Mutating a minibinder against an Elstera periplasmic heavy metal sensor

The target was a periplasmic heavy metal sensor from Elstera: MVSVAGNLFLGGLLVGSELRRPPKPPFGPPEMMIEQLATRLSAADQAVLNGVMAEVRERFRTSRATIERAKAATADILAQEPLDLARLRQSVIEIDAQMQTVGKGITDSLVGSAEKLSPEGRAFVADLLRRPPPLPPR

The starting minibinder was: GEEEEEEEELSEEEQDRKDYEFAKDFAAYQYRRALKAAEESGDGPLEQARRIAAALMLLIDLVFPGLP

Here is the predicted structure of the unmutated complex.
């Protein structure tokens, strides 16, 4: 349920991008996207976007720790003799639930930031979502 | 004095790198879920799953801008 809502949000953004046949802007490296953020947007919009990026970064930090602990618990179950299949199944279900919680949190942060952006700020984000697939890693 | 930095959860840069790798695992997780849902829906949803993954990778690159 929660994971379905997160997927529908991200899927909706992607589908909307497809339906609005935009020009094909050149897709540059991430440093260029940050420079465009700094030069195209008002200080208020920049603060909103920087704040949501900090929120998402912190969520990845805390979620990594939580999921690492859950994976360690699964590894402990796998190492036991005899193998307890019911516990194993439950431990994998817990990892999946935590991944879904990460998605919900990110979705909530992104939607909340969209409410605070000016129309120009929202247009900038929409342009980013319309870009072609990313270039190879740097 | 360098051992403390490794135990202090690695430098902030190294912690960001680990978080970035986790974020990529999260993006892969979301891609696989979208792909499974797309297979149940029939034709064309594979491209939508790929677009979702690309959007997540763009987000991750914006969140972790200093990582090559």

Every structure and every effect on binding described here was computed rather than measured.

In the first trial, the binder mutations Ala34His/Leu59Trp compromised predicted affinity. Position 34 had no stable contact before or after. Trp59 lay against target Met53 and Leu110, as leucine had, but the binder shifted and its Leu62 left target Met33, suggesting that the ring was too bulky. The starting sequence remained the working design.

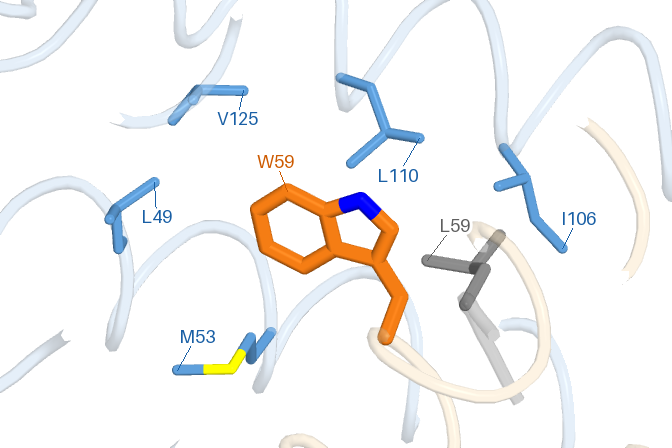
Leu59Trp near target Met53 and Leu110, with the old side chain gray, the new one orange and target residues blue. These views use one predicted model apiece and draw its polar contacts as dashes; the text follows the consensus of the predictions, so the two can differ.

Think of Glu47Asp/Val63Lys/Leu67Val as a large downgrade to predicted binding. The variant could not be placed reliably on the target. Of the three original residues, only Val63 had made steady contact, with target Met53, Val56 and Arg57. Lysine there may have buried a positive charge beside the arginine.

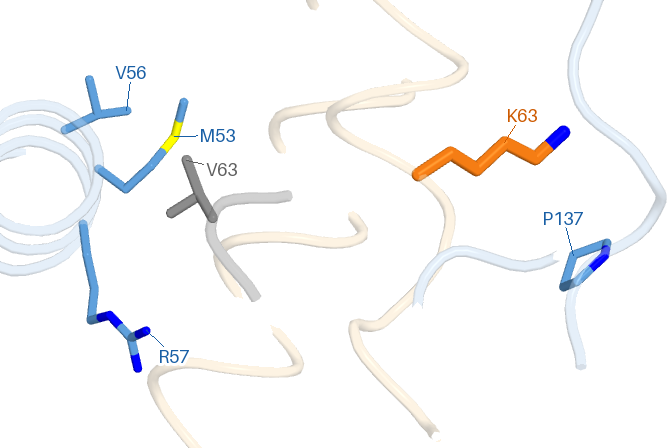
Val63Lys overlaid on the earlier pose, with target Met53, Val56 and Arg57.

Predicted binding after Phe26Met/Leu59Lys was greatly reduced, and no dependable complex emerged. Methionine removed a ring that had rested on target Phe60, Met99, Val102, Gly103 and Ile106, while lysine brought charge to a nonpolar patch. Either could have been responsible.

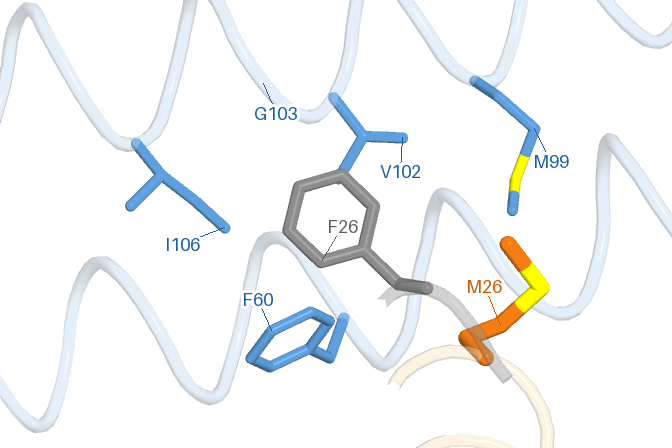
Phe26Met overlaid on the earlier pose, with target Phe60, Met99 and Ile106.

The Phe26Trp/Tyr29Trp mutations boosted predicted affinity and entered the working design. Trp26 kept the phenylalanine's contacts and added a hydrogen bond to the backbone of target Met99, something tryptophan's ring NH makes possible. Trp29 gave up tyrosine's hydrogen bond to target Asp96 and lay against target Met99 and Gln100. Together, the larger rings apparently outweighed a shift that separated binder Leu62 from target Met33.

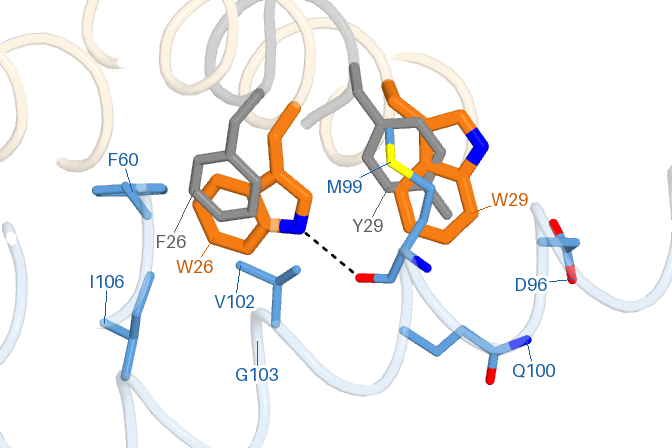
Phe26Trp/Tyr29Trp with target Phe60, Asp96, Met99 and Gln100.

Ala23Arg/Arg33Glu amounted to a severe downgrade in modelled binding, leaving the binder's placement uncertain. Binder Ala23 had touched target Phe60, where a long, charged replacement may not have fitted. Binder Arg33 had touched target Gln100, and glutamate might have been repelled by nearby target Asp96.

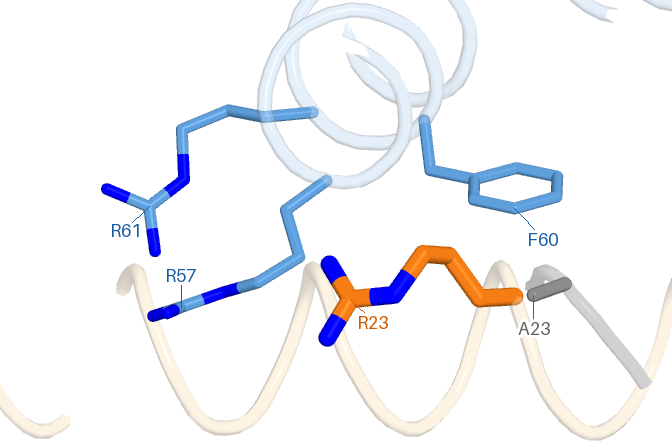
Ala23Arg overlaid on the earlier pose, with target Arg57, Phe60 and Arg61.

After Gln15Ile/Leu58Glu, expected binding fell sharply, with no trustworthy pose. Isoleucine removed a polar group beside target Arg61. Binder Leu58 had only grazed target Leu13, so lost contacts explained little, although a charge in nonpolar surroundings could have been costly.

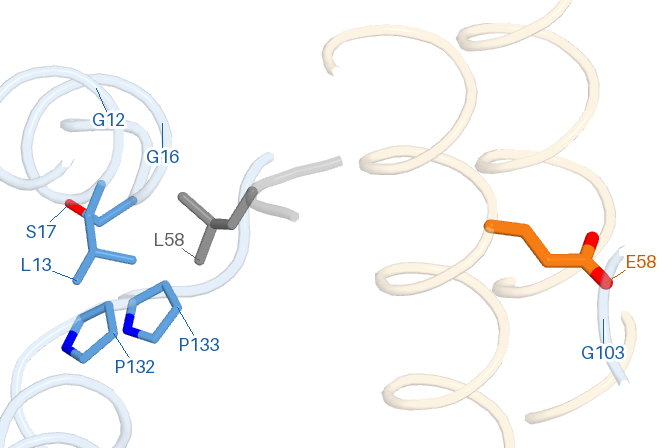
Leu58Glu overlaid on the earlier pose, with target Gly12, Leu13 and Gly16.

The Arg33Tyr/Val63Ser mutations badly compromised predicted affinity, and the binder found no convincing position. Tyrosine removed a positive charge beside target Gln100, while serine put a hydroxyl where valine had met the nonpolar target Met53 and Val56. Their effects could not be separated.

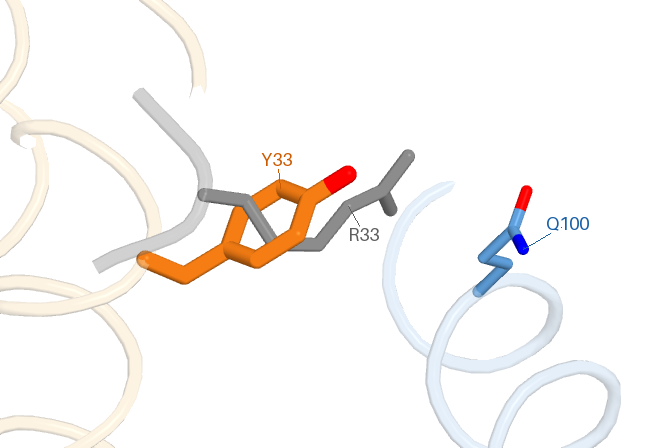
Arg33Tyr overlaid on the earlier pose, with target Gln100.

Think of Arg50Tyr/Met57Leu as an upgrade to predicted binding. Neither original residue had held a steady contact. Tyr50 now rested on target Pro23 and Pro136, Leu57 brushed target Pro22 and Pro23, and a shift returned binder Leu62 to target Met33. Aromatic rings pair well with prolines, which plausibly helped extend the interface onto these loops. Both mutations were carried forward.

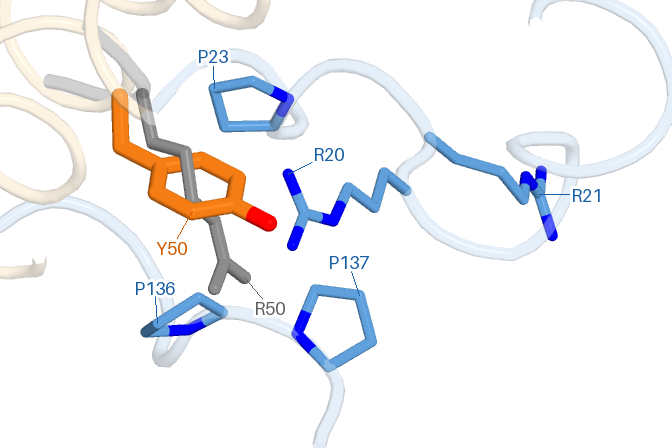
Arg50Tyr with target Pro23 and Pro136, the old binder overlaid on the new pose.

Modelled binding after Gln15His/Ala23Val was far weaker, and the arrangement of the complex was unclear. The original residues had contacted target Arg61 and Phe60, respectively. Valine, like arginine earlier, may have needed more room than position 23 offered.

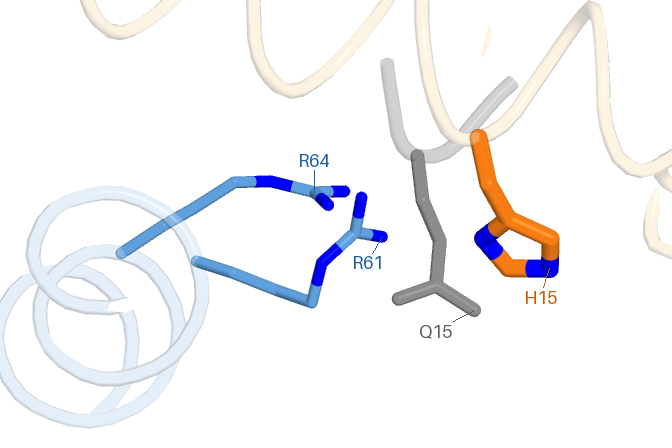
Gln15His with target Arg61 and Arg64.

The Leu62Ser/Pro65Asp mutations lowered predicted affinity. In the shifted complex, position 62 traded target Met33 for Met53. Binder Pro65 had lightly touched target Ile34, whereas aspartate sat near target Glu31 and Glu35. Repulsion and the loss of leucine's nonpolar surface probably outweighed a new hydrogen bond between the backbone of binder Val63 and target Arg57.

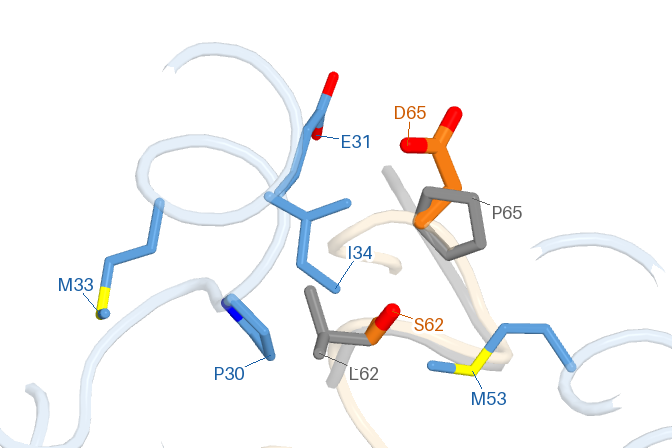
Leu62Ser/Pro65Asp with target Glu31, Met33, Ile34 and Met53.

Arg32Gln/Val63Trp was a downgrade to computed binding. Gln32 lost only a glancing contact with target Arg20. Trp63 met target Met53, Val56 and Phe60, and its backbone hydrogen-bonded to target Arg57. However, binder Leu59 left target Met53 and Leu110, and binder Ile60 left target Phe60, as though the large ring had levered the helix away.

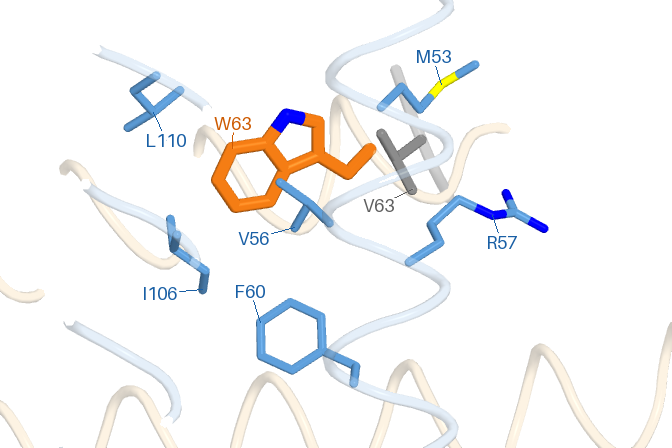
Val63Trp with target Met53, Val56, Arg57 and Phe60.

Predicted binding after Gln15Arg/Leu59Ala was reduced. Arg15 set a like charge against target Arg61, and Ala59 no longer reached target Met53 or Leu110. The binder moved, gaining the Val63 backbone hydrogen bond but losing its Asp16 salt bridge to target Arg57, along with its Tyr50 and Ile60 contacts with target Pro23 and Phe60, respectively.

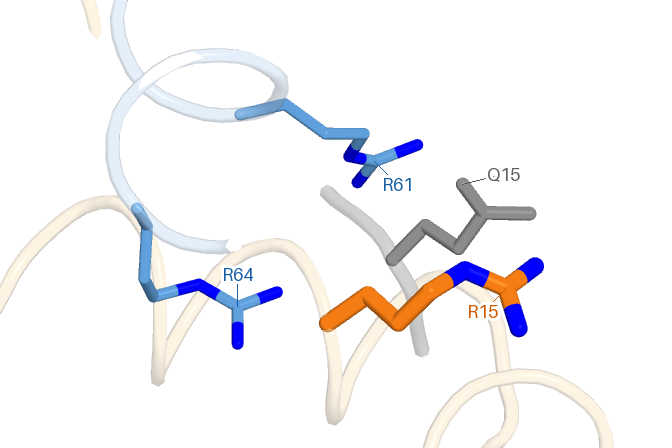
Gln15Arg with target Arg61 and Arg64.

The Phe22Tyr/Tyr31Val mutations severely compromised expected affinity, giving no reliable complex. Binder Phe22 had nestled among target Phe60, Ser63, Arg64, Ile67 and Met99, perhaps too snugly to accept a hydroxyl. Val31 also removed a ring that had lain on target Pro22 and Pro23.

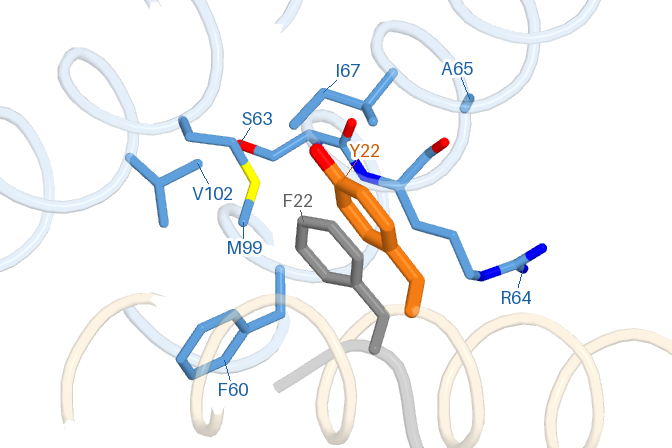
Phe22Tyr overlaid on the earlier pose, with target Phe60, Ser63, Arg64 and Ile67.

Think of Tyr50Phe/Leu59Lys as a major downgrade to modelled binding. Phe50 kept target Pro136 but lost Pro23, and Lys59 made no lasting contact. As the binder shifted, its Leu62 left target Met33 and its Val63 left target Met53. Lysine again seemed poorly suited to leucine's nonpolar site, although it was never tried alone.

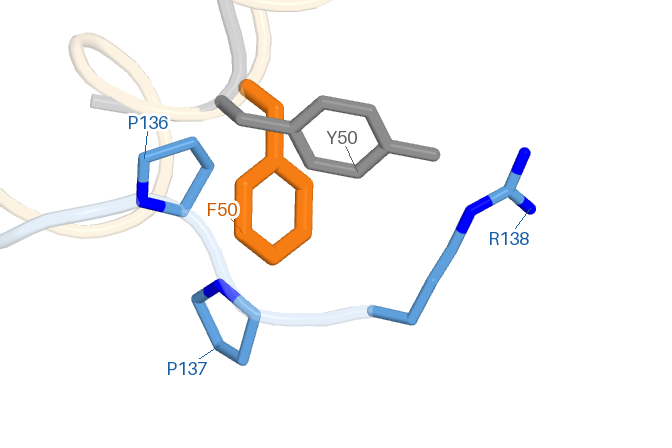
Tyr50Phe with target Pro136 and Pro137, the old binder overlaid on the new pose.

Predicted binding after Glu6Leu/Arg33Lys/Pro68Gln improved, and all three joined the working design. Where Arg33 had leaned on target Gln100, Lys33 formed a salt bridge with target Asp96, restoring a pairing seen in the starting design. Position 6 stayed out of contact, and position 68 loosened its hold on target Pro30. The salt bridge offered a plausible explanation, but its contribution was not isolated.

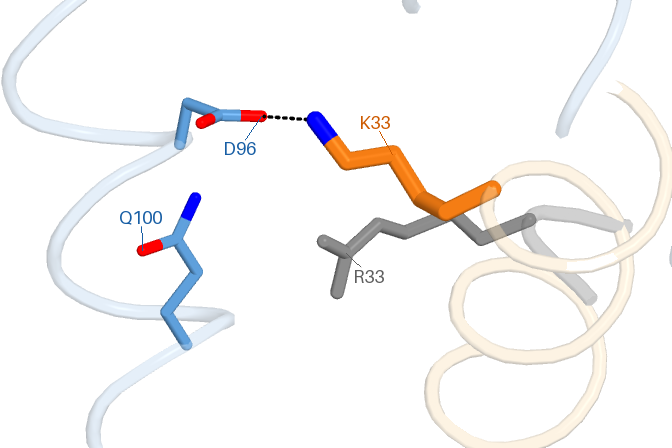
Arg33Lys with target Asp96 and Gln100.

The Ala23Val/Trp29Phe mutations greatly weakened predicted affinity. Val23 still touched target Phe60, and Phe29 kept target Met99 while exchanging Gln100 for Asp96. The binder shifted, and its Tyr50, Leu58 and Phe64 lost target Pro136, Met33 and Phe60, respectively. Binder Asp25 gained a salt bridge to target Lys71, but binder Lys18 approached the like charge of target Arg64. Extra bulk at position 23 was again a suspect.

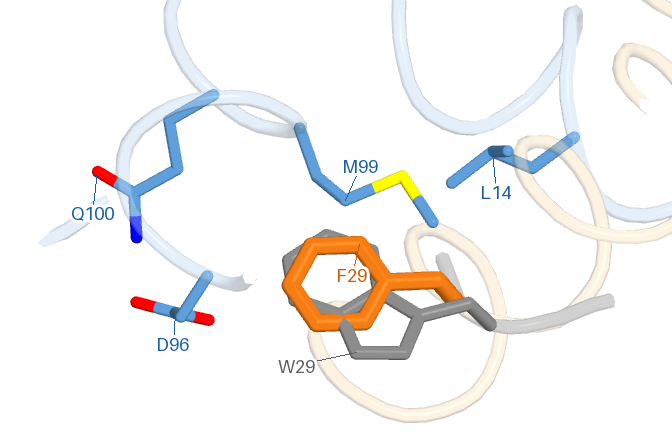
Trp29Phe with target Asp96, Met99 and Gln100.

Gln48Glu/Val63Ala was roughly neutral for computed binding and was not kept. Position 48 made no steady contact either way. Ala63 retained only target Val56, losing Met53 and Arg57, while a shift brought binder Ala28 onto target Pro22, possibly compensating. A smaller nonpolar residue thus appeared tolerable at position 63.

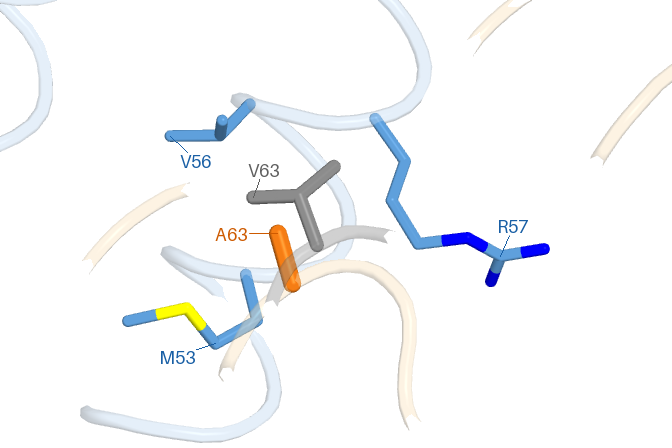
Val63Ala with target Met53, Val56 and Arg57.

Expected binding after Lys18Ala/Phe64Tyr was about the same, so the working design stood. Ala18 still touched target Arg64, and Tyr64 met target Arg57 and Phe60 as phenylalanine had. These preserved contacts may explain the tolerance, although binder Tyr50 slipped off target Pro136.

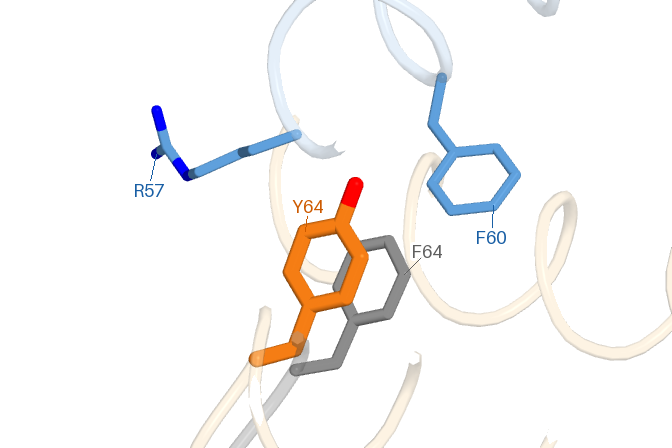
Phe64Tyr with target Arg57 and Phe60.

The Glu3Ala/Lys18Ala/Gln30Leu mutations left predicted affinity essentially unchanged and were not adopted. Position 3 had no stable contact, Ala18 again met target Arg64, and Leu30 gave up only a faint touch on target Gly103.

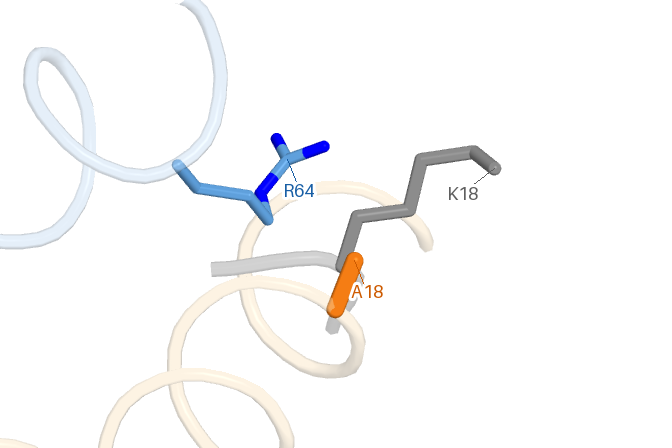
Lys18Ala with target Arg64.

The best design overall carried Glu6Leu/Phe26Trp/Tyr29Trp/Arg33Lys/Arg50Tyr/Met57Leu/Pro68Gln. It had a confidently modelled interface and was predicted to bind far better than the start. Its sequence was: GEEEELEEELSEEEQDRKDYEFAKDWAAWQYRKALKAAEESGDGPLEQAYRIAAALLLLIDLVFPGLQ

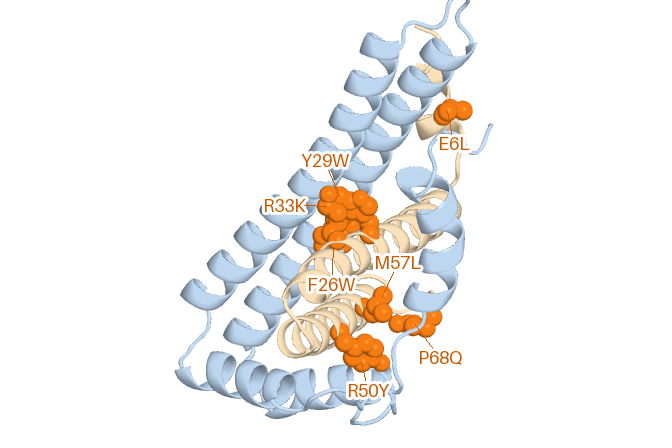
The final complex, with the target pale blue, the binder pale orange and side chains that differ from the start as orange spheres.

The predictions favored aromatic residues along the binder's second helix: Phe22 against target Phe60 and Ile67, Trp26 among target Phe60, Met99 and Ile106, and Trp29 against target Met99 and Gln100. Complementary charges flanked them, with binder Glu12, Asp16 and Asp19 facing the cluster of target Arg57, Arg61 and Arg64, and binder Lys33 pairing with target Asp96. On the third helix, they favored moderately sized nonpolar residues at binder positions 58, 59, 60 and 63, covering target Met33, Met53, Val56, Phe60 and Leu110, with binder Tyr50 on the target's prolines. Binder positions 18 and 63 tolerated alanine, and position 64 accepted either phenylalanine or tyrosine.

The predictions disfavored variants that enlarged binder Ala23, replaced Leu59, put tryptophan at 63, or introduced polar or charged side chains at 58, 62 or 63. They also went against positive charge beside target Arg61 and negative charge near target Glu31 and Glu35. Because every trial combined mutations, each preference for a single position remained an inference.